# Tuning a minibinder against a Yersiniaceae carrier domain

The surface this binder covers is a helix and its neighbouring loops, where hydrophobic side chains lie beside several glutamates. It belongs to a carrier domain-containing protein from Yersiniaceae, and the sequence shown may be just one domain of that protein.

Target sequence: MALLSLDALTEIIRHYFISSDKSLPEAFNVDTDLFSSGLLDSLNTVEFVIYLEETLNKEIHIGDFSISAIKNINSVYDSYILEQAEG

The binder is a 94-residue miniprotein that meets this surface with its first and fourth helices.

Starting binder: SRRRRRLYYRILEWVLRYILSKTDDEEVRRLLREAYRNKDVEAFVSITKPYMKNANVSDDVRAMIDISLETAIKVKKLLEEEEAEEGEEEEENN

Structure prediction before any mutation:
């Protein structure tokens, strides 16, 4: 089975924030810090993680969760697409 | 909405799964499972707060659980407002 591509993940997350009425920074890319850019905050972080679980069809455990895993799109990809695809 | 209700249930489940993985205390486990069956976030808070004071959890995990339960409380309030509006729309004297 083909893995979700980084480009596809980027568009999924872009759409999520636009649908949530967020303003994307002008240079939104895989390295954009989602917290310092204002896209994520303490109020919507949990919703974003639940969205990722549902969208990626993956289980994300609180005990294994690190804020660094969702710092940017690269981190999401590394943590939840690449790492969970090893086998 | 269905999406908001699903988010509420998933947040409670997410906290439940974590605490069940960390404790052998049968009373805590039973009380949390009952709170989850009843979708009772207030019971979740009452059970979880004392547990986290005594548990060996990282500051990051504690913060995430706190934010999770705060989010669930806000979502529950929004769901209750939706249900009240539906009831008012269906309320007729016939």
């Amino acid at each position: 089975m083909a893995l979700l591509s980084l480009d596809a993940l980027t568009e999924i997350i872009r759409h999520y924030f636009i649908s949530s009425d967020k303003s994307l920074p002008e240079a939104f890319n895989v390295d954009t810090d989602l917290f310092s850019s204002g896209l994520l905050d303490s109020l919507n972080t949990v919703e974003f993680v639940i969205y990722l679980e549902e969208t990626l069809n993956k289980e994300i455990h609180i005990g294994d969760f690190s804020i660094s895993a969702i710092k940017n799109i690269n981190s999401v990809y590394d943590s939840y697409i690449l790492e969970q695809a090893e086998g | 909405s269905r999406r908001r209700r699903r988010l509420y249930y998933r947040i409670l489940e997410w906290v439940l799964r974590y605490i069940l993985s960390k404790t052998d205390d049968e009373e805590v486990r039973r009380l949390l499972r009952e709170a989850y069956r009843n979708k009772d976030v207030e019971a979740f808070v009452s059970i979880t707060k004392p547990y986290m004071k005594n548990a060996n959890v990282s500051d990051d995990v504690r913060a995430m659980i706190d934010i999770s339960l705060e989010t669930a409380i806000k979502v529950k309030k929004l769901l209750e407002e939706e249900e009240a509006e539906e009831g008012e729309e269906e309320e007729e004297n016939n």

All structures and binding outcomes here come from computation, and none has been measured. Each candidate is built from the template, meaning the best design so far, and compared with it.

## Glutamine in place of Arg10, isoleucine in place of Val61

In the binder's first helix, Arg10 lies against target Ile50 and forms salt bridges with target Glu53 and Glu54. Val61, in the fourth helix, only grazes target Ile62 and Gly63.

Together, the replacements are predicted to weaken binding, and the template stays. No reliable bound arrangement emerges. Glutamine cannot form salt bridges, which may matter, but either change could be responsible.

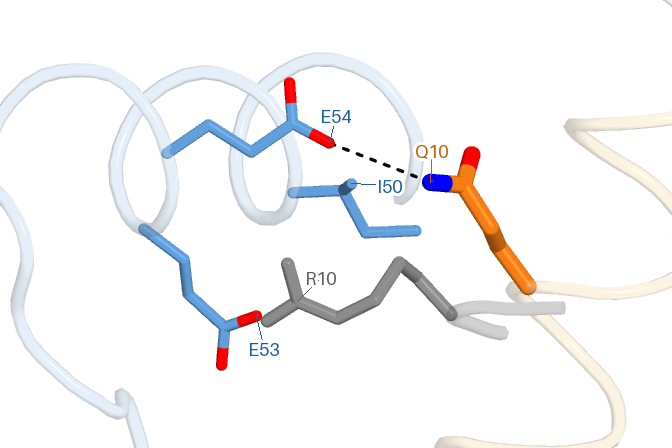
Glutamine in place of Arg10 near target Ile50, Glu53 and Glu54, with the old side chain gray, the new one orange and target residues blue. Only one of the repeated predictions is pictured each time, with dashes for its possible hydrogen bonds; the text goes by what most predictions agree on, which may be fewer bonds.

## Methionine in place of Trp14, tryptophan in place of Lys74

Binder Trp14 spreads across target Val46, Val49, Ile50 and Ile62 and hydrogen-bonds to the backbone of target Ile60. Binder Lys74 hardly reaches target Leu43.

This variant should bind about as well as the template, which is kept. Met14 retains only Ile62, and Trp74 finds no lasting contact. Binder Val61 now settles against target Ile62 and Gly63, perhaps offsetting the loss.

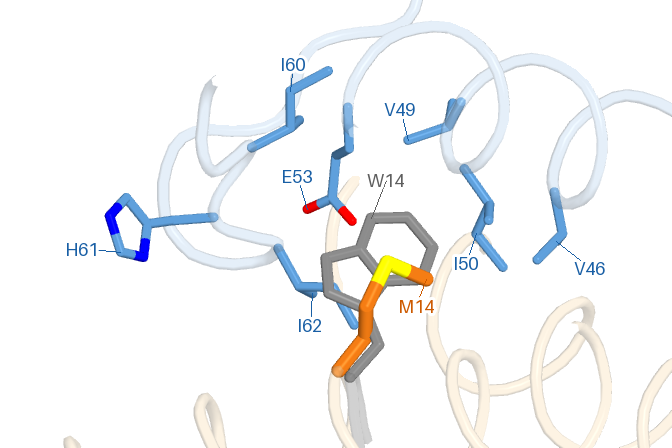
Methionine in place of Trp14, with target Val46, Val49, Ile50, Ile60 and Ile62.

## Phenylalanine in place of Trp14, leucine in place of Thr71

Trp14 again gives up its hydrophobic contacts and backbone hydrogen bond, while Thr71, on the binder's fourth helix, only brushes target Leu43 and Val46.

The pair makes predicted binding weaker and is dropped. The complex cannot be modelled with confidence. Phenylalanine lacks a hydrogen-bond donor, but the methionine candidate tolerated losing that bond, so ring shape or the larger Leu71 may be the problem.

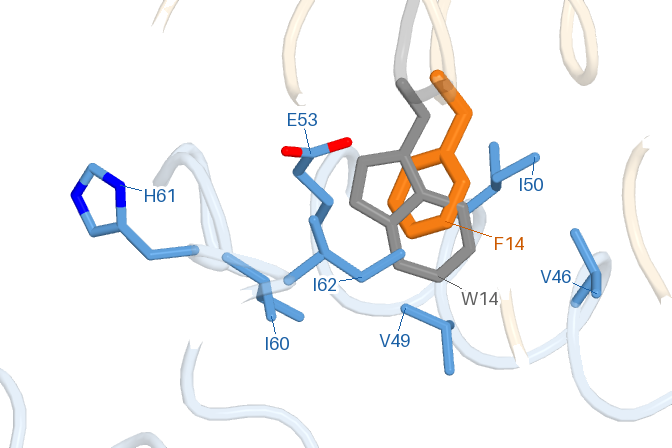
Phenylalanine in place of Trp14, with target Val46, Val49, Ile50, Ile60 and Ile62.

## Valine in place of Ile11

Ile11, in the binder's first helix, rests on target Val46.

With valine there, predicted affinity is roughly maintained, and the template stands. Val11 still reaches Val46, so isoleucine's extra carbon appears to add little.

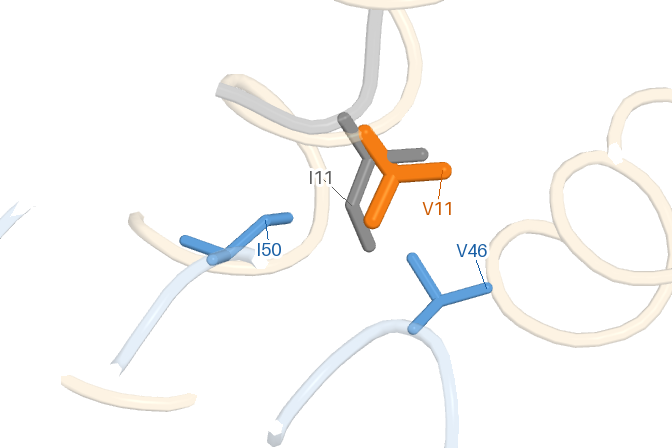
Valine in place of Ile11, with target Val46 and Ile50.

## Leucine in place of Ile67

The binder's Ile67, in the fourth helix, sits against target Ser42 and Val46.

Modelling suggests that the binder gains affinity with this replacement, and the candidate becomes the template. Leu67 keeps both contacts and adds target Thr45. Binder Val61 also closes onto target Ile62 and Gly63, and binder Thr71 onto target Val46. Leucine branches farther from the backbone than isoleucine, which may let the whole helix seat more snugly.

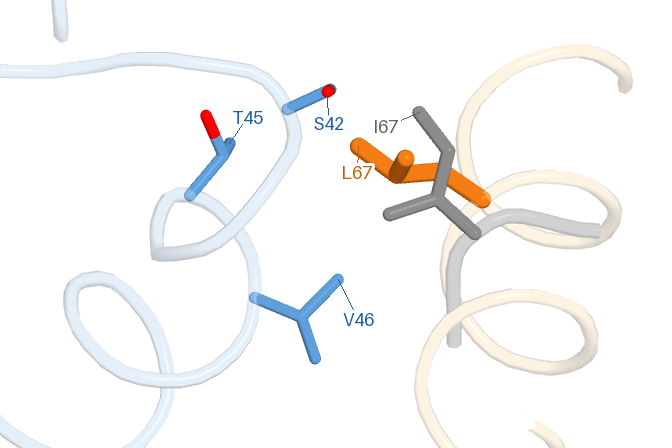
Leucine in place of binder Ile67, with target Ser42, Thr45 and Val46.

## Leucine in place of Met64, valine in place of Ile65

Both positions belong to the binder's fourth helix. Met64 touches target Ile62 and Phe65, and Ile65 touches target Ile62.

The two replacements are predicted to strengthen binding, and both carry forward. Leu64 keeps methionine's partners, while Val65 draws back to a marginal contact. Binder Asp60 now meets the target's Ile67 and hydrogen-bonds to its backbone. The more compact side chains may allow this approach, though their contributions cannot be separated.

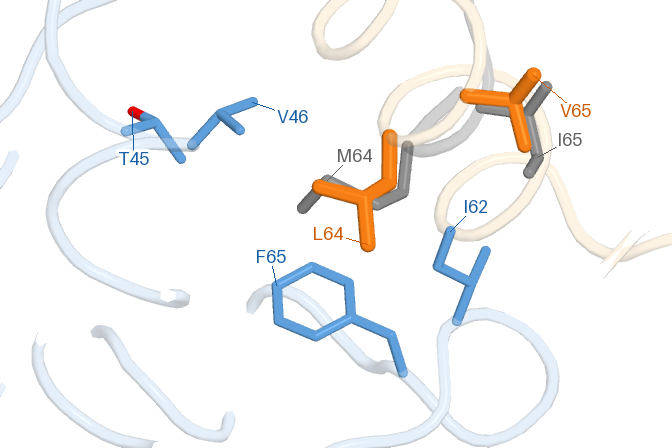
Leucine in place of Met64 and valine in place of Ile65, with target Thr45, Val46, Ile62 and Phe65.

## Methionine in place of Arg6, valine in place of Arg10

Binder Arg6 forms a salt bridge with target Glu54. Binder Arg10 pairs with both Glu53 and Glu54 and leans on target Ile50.

This variant should bind less tightly than the template and is set aside. Met6 has no stable partner, and Val10 keeps only Ile50. Binder Ser68 gains contact with target Val46, but this probably cannot repay the loss of both positive charges beside the glutamates.

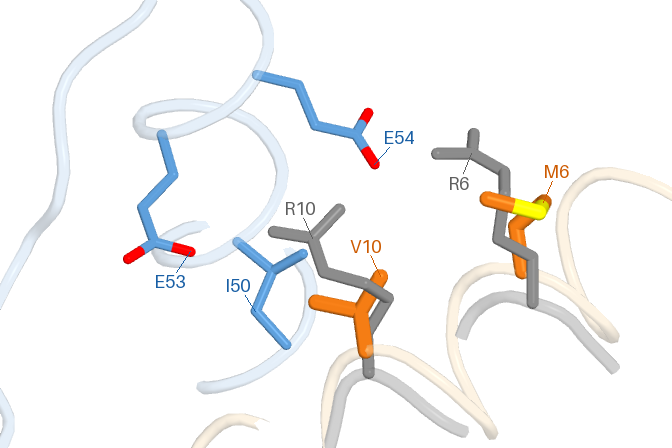
Methionine in place of Arg6 and valine in place of Arg10, with target Ile50, Glu53 and Glu54.

## Glutamine in place of Val15

Val15, in the binder's first helix, makes only glancing contact with target Ile62.

Glutamine makes predicted binding much weaker, so valine stays. Gln15 is just as marginal a contact, and binder Tyr18 loses its hold on target Gly63. The contacts scarcely explain so large an effect. Possibly a hydrophobic residue here supports the binder's own packing.

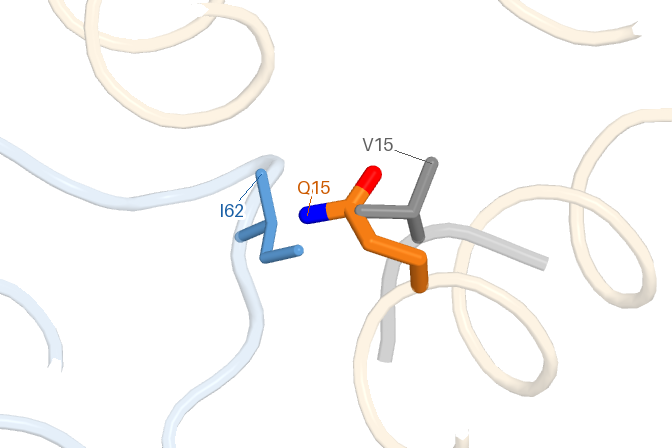
Glutamine in place of Val15, with target Ile62.

## Glutamate in place of Tyr18

Binder Tyr18 lays its ring against Ile62 and Gly63 in a target loop.

Predicted affinity worsens with glutamate, and the template is unchanged. Glu18 still touches Ile62 and hydrogen-bonds to the Gly63 backbone, but binder Asp60 loses its contacts with the target's Ile67. One new hydrogen bond seems a poor exchange for an aromatic face, especially when it brings negative charge toward an acidic target.

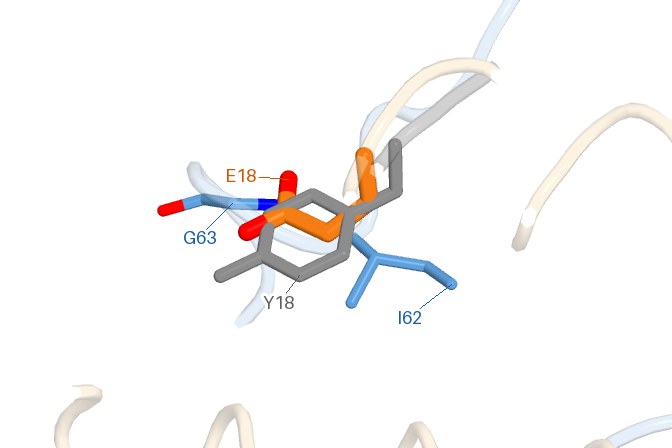
Glutamate in place of Tyr18, with target Ile62 and Gly63.

## Valine in place of Arg10, valine in place of Asp60

Binder Arg10 bridges to target Glu53 and Glu54. Binder Asp60 lies against target Ser66 and Ile67, hydrogen-bonding to the latter's backbone.

Modelling suggests that the binder loses much of its affinity, and neither replacement is kept. No dependable binding geometry is found. Valine's side chain can make neither a salt bridge nor a hydrogen bond, so both helices probably lose a polar anchor at once.

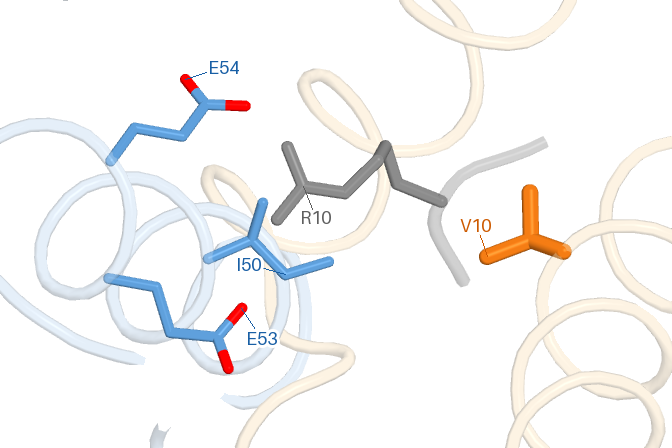
Valine in place of Arg10, with the variant laid onto the template's pose near target Ile50, Glu53 and Glu54.

## Arginine in place of Leu7, isoleucine in place of Leu67

Binder Leu7 rests on target Glu47, and binder Leu67 covers target Ser42, Thr45 and Val46.

These replacements are predicted to weaken binding greatly, and the template stays. The binder's placement becomes uncertain. Restoring isoleucine undoes an earlier gain, and Arg7 may add to the cost despite the nearby glutamate, but its own effect is unknown.

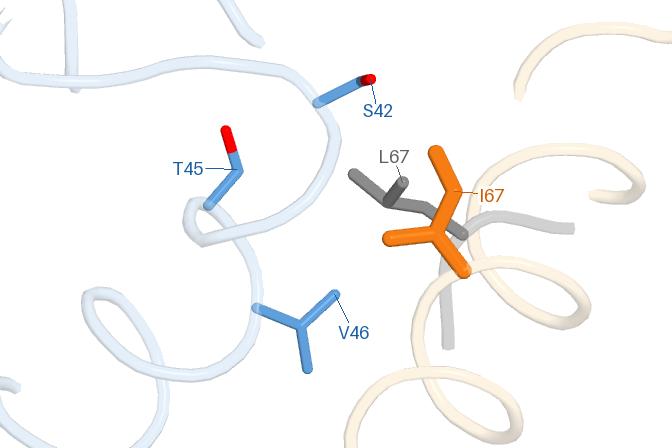
Isoleucine in place of binder Leu67, with target Ser42, Thr45 and Val46.

## Glutamate in place of Arg10, tryptophan in place of Leu64

Binder Arg10 complements target Glu53 and Glu54, while binder Leu64 fits against target Ile62 and Phe65.

This variant should bind far less tightly than the template and is discarded. It yields no trustworthy model of the complex. Glu10 would face like charges and Trp64 may be too bulky, either of which could disrupt docking.

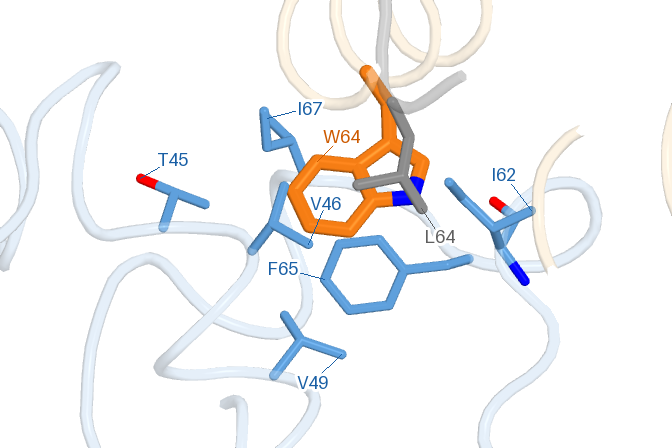
Tryptophan in place of Leu64, with target Thr45, Val46, Val49, Ile62 and Phe65.

## Glutamate in place of Arg6, isoleucine in place of Val15

Binder Arg6 holds a salt bridge to target Glu54, and binder Val15 sits at the fringe of target Ile62.

The pair makes no clear difference to predicted binding, so the template remains. Glu6 has no persistent contact, Ile15 stays peripheral, and binder Asp60 adds a hydrogen bond to target Ser66. Tolerance of a charge reversal suggests that Arg6 is dispensable, which points to Arg10 as the costlier loss when both were replaced. Isoleucine preserves the hydrophobic character of position 15.

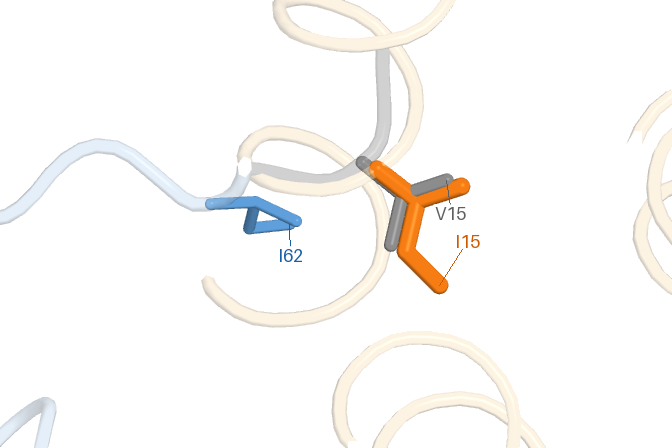
Isoleucine in place of Val15, with target Ile62.

## Methionine in place of Arg3

Near the start of the binder's first helix, Arg3 forms a salt bridge with target Glu47.

Predicted affinity holds about level, and the replacement is not adopted. Met3 makes no steady contact. Binder Ile11 picks up target Ile50, while binder Arg10 packs less against target Glu54. A salt bridge at the rim probably adds little, because water competes for both charges.

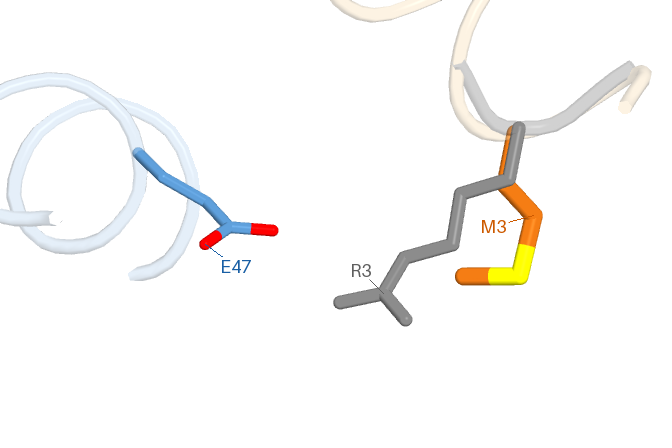
Methionine in place of Arg3, with target Glu47.

## Phenylalanine in place of Leu64

Binder Leu64 nestles against target Ile62 and Phe65.

Modelling suggests that the binder loses affinity with phenylalanine, so leucine is retained. Phe64 touches more of the target, adding Val46 and Val49, yet binder Asp60 loses its packing and hydrogen bond with the target's Ile67. The ring may prop the helix away from that anchor. More contacts at one position need not improve the whole interface.

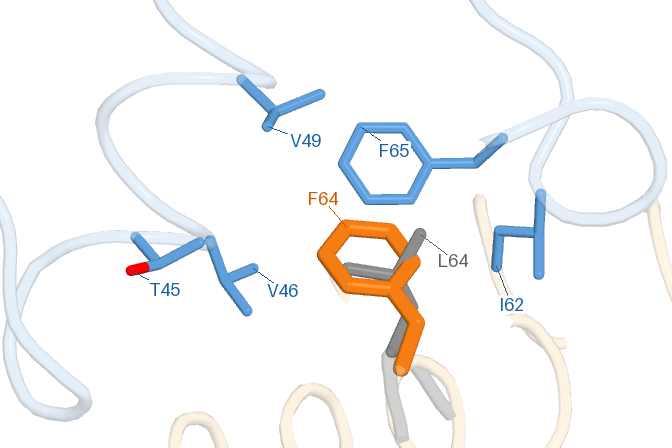
Phenylalanine in place of Leu64, with target Thr45, Val46, Val49, Ile62 and Phe65.

## Arginine in place of Trp14, phenylalanine in place of Tyr18

Binder Trp14 covers target Val46, Val49, Ile50 and Ile62 and donates a hydrogen bond to the backbone of target Ile60. Binder Tyr18 lies on target Ile62 and Gly63.

Together, the replacements are predicted to strengthen binding greatly, and this candidate becomes the template. Arg14 gives up the valines but keeps Ile50, Ile62 and the backbone bond, and adds a salt bridge with target Glu53. Phe18 keeps tyrosine's contacts, while binder Arg10 lets go of target Glu54.

Arginine plausibly suits this boundary between hydrophobic and acidic surface, since its stem can pack while its tip pairs with a carboxylate. Neither replacement is tested alone, however, so the gain belongs to the pair.

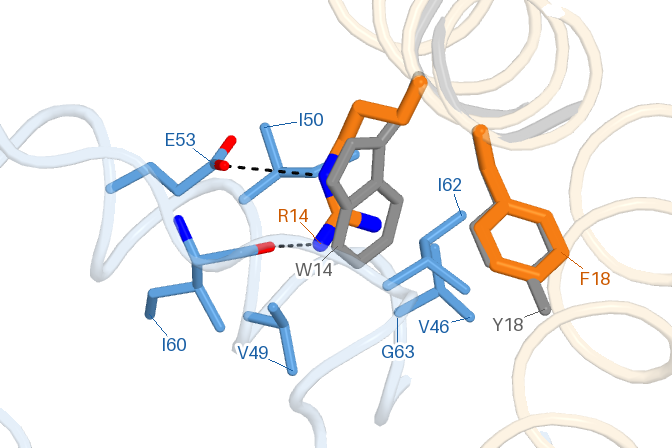
Arginine in place of Trp14 and phenylalanine in place of Tyr18, with target Ile50, Glu53, Ile60, Ile62 and Gly63.

## Serine in place of Val15, alanine in place of Phe18

Binder Val15 skims target Ile62, and binder Phe18 covers target Ile62 and Gly63.

This variant should bind far less tightly than the template, which is kept. No convincing bound pose remains. Removing the ring and making position 15 polar both echo earlier losses, so each may contribute.

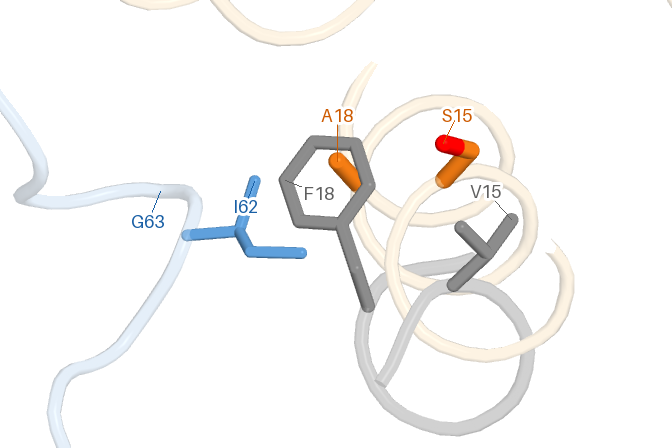
Serine in place of Val15 and alanine in place of Phe18, with target Ile62 and Gly63.

## The resulting design

The best design carries arginine in place of Trp14, phenylalanine in place of Tyr18, leucine in place of Met64, valine in place of Ile65 and leucine in place of Ile67. It is predicted to bind far better than the starting binder, with a confidently modelled interface.

Final binder: SRRRRRLYYRILERVLRFILSKTDDEEVRRLLREAYRNKDVEAFVSITKPYMKNANVSDDVRALVDLSLETAIKVKKLLEEEEAEEGEEEEENN

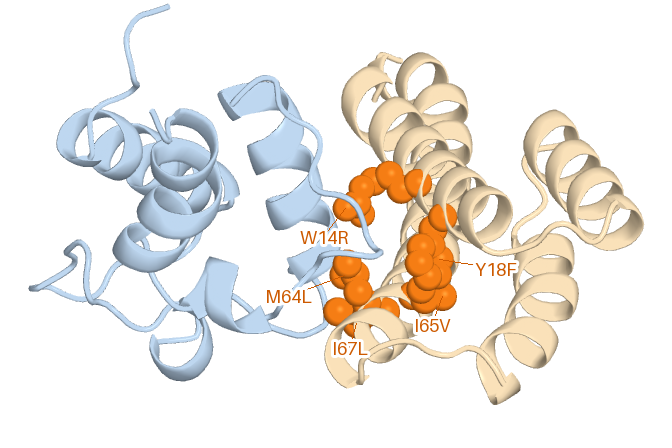
The whole final complex, with the target pale blue, the binder pale orange and side chains that differ from the start as orange spheres.

## What this target wants from a binder

On the binder's first helix, the predictions favor long, positively charged side chains at positions 10 and 14, which cross target Ile50 to pair with Glu53, while binder Arg17 meets target Glu59. They favor an aromatic ring at 18 over target Ile62 and Gly63, and valine or isoleucine at 15. Binder Leu7 and Ile11 add hydrophobic cover along the target helix, with valine also tolerated at 11.

On the fourth helix, they favor moderately sized aliphatic residues: Leu64 against target Ile62 and Phe65, and Leu67 against target Ser42 and Thr45. Binder Asp60 appears worth preserving for its hydrogen bond to the backbone of the target's Ile67.

The outlying salt bridges from binder positions 3 and 6 seem optional. The predictions argue against polar residues at 15, glutamate at 18 and aromatic bulk at 64. Every candidate lacking Arg10 also fares worse, although each carries a second replacement.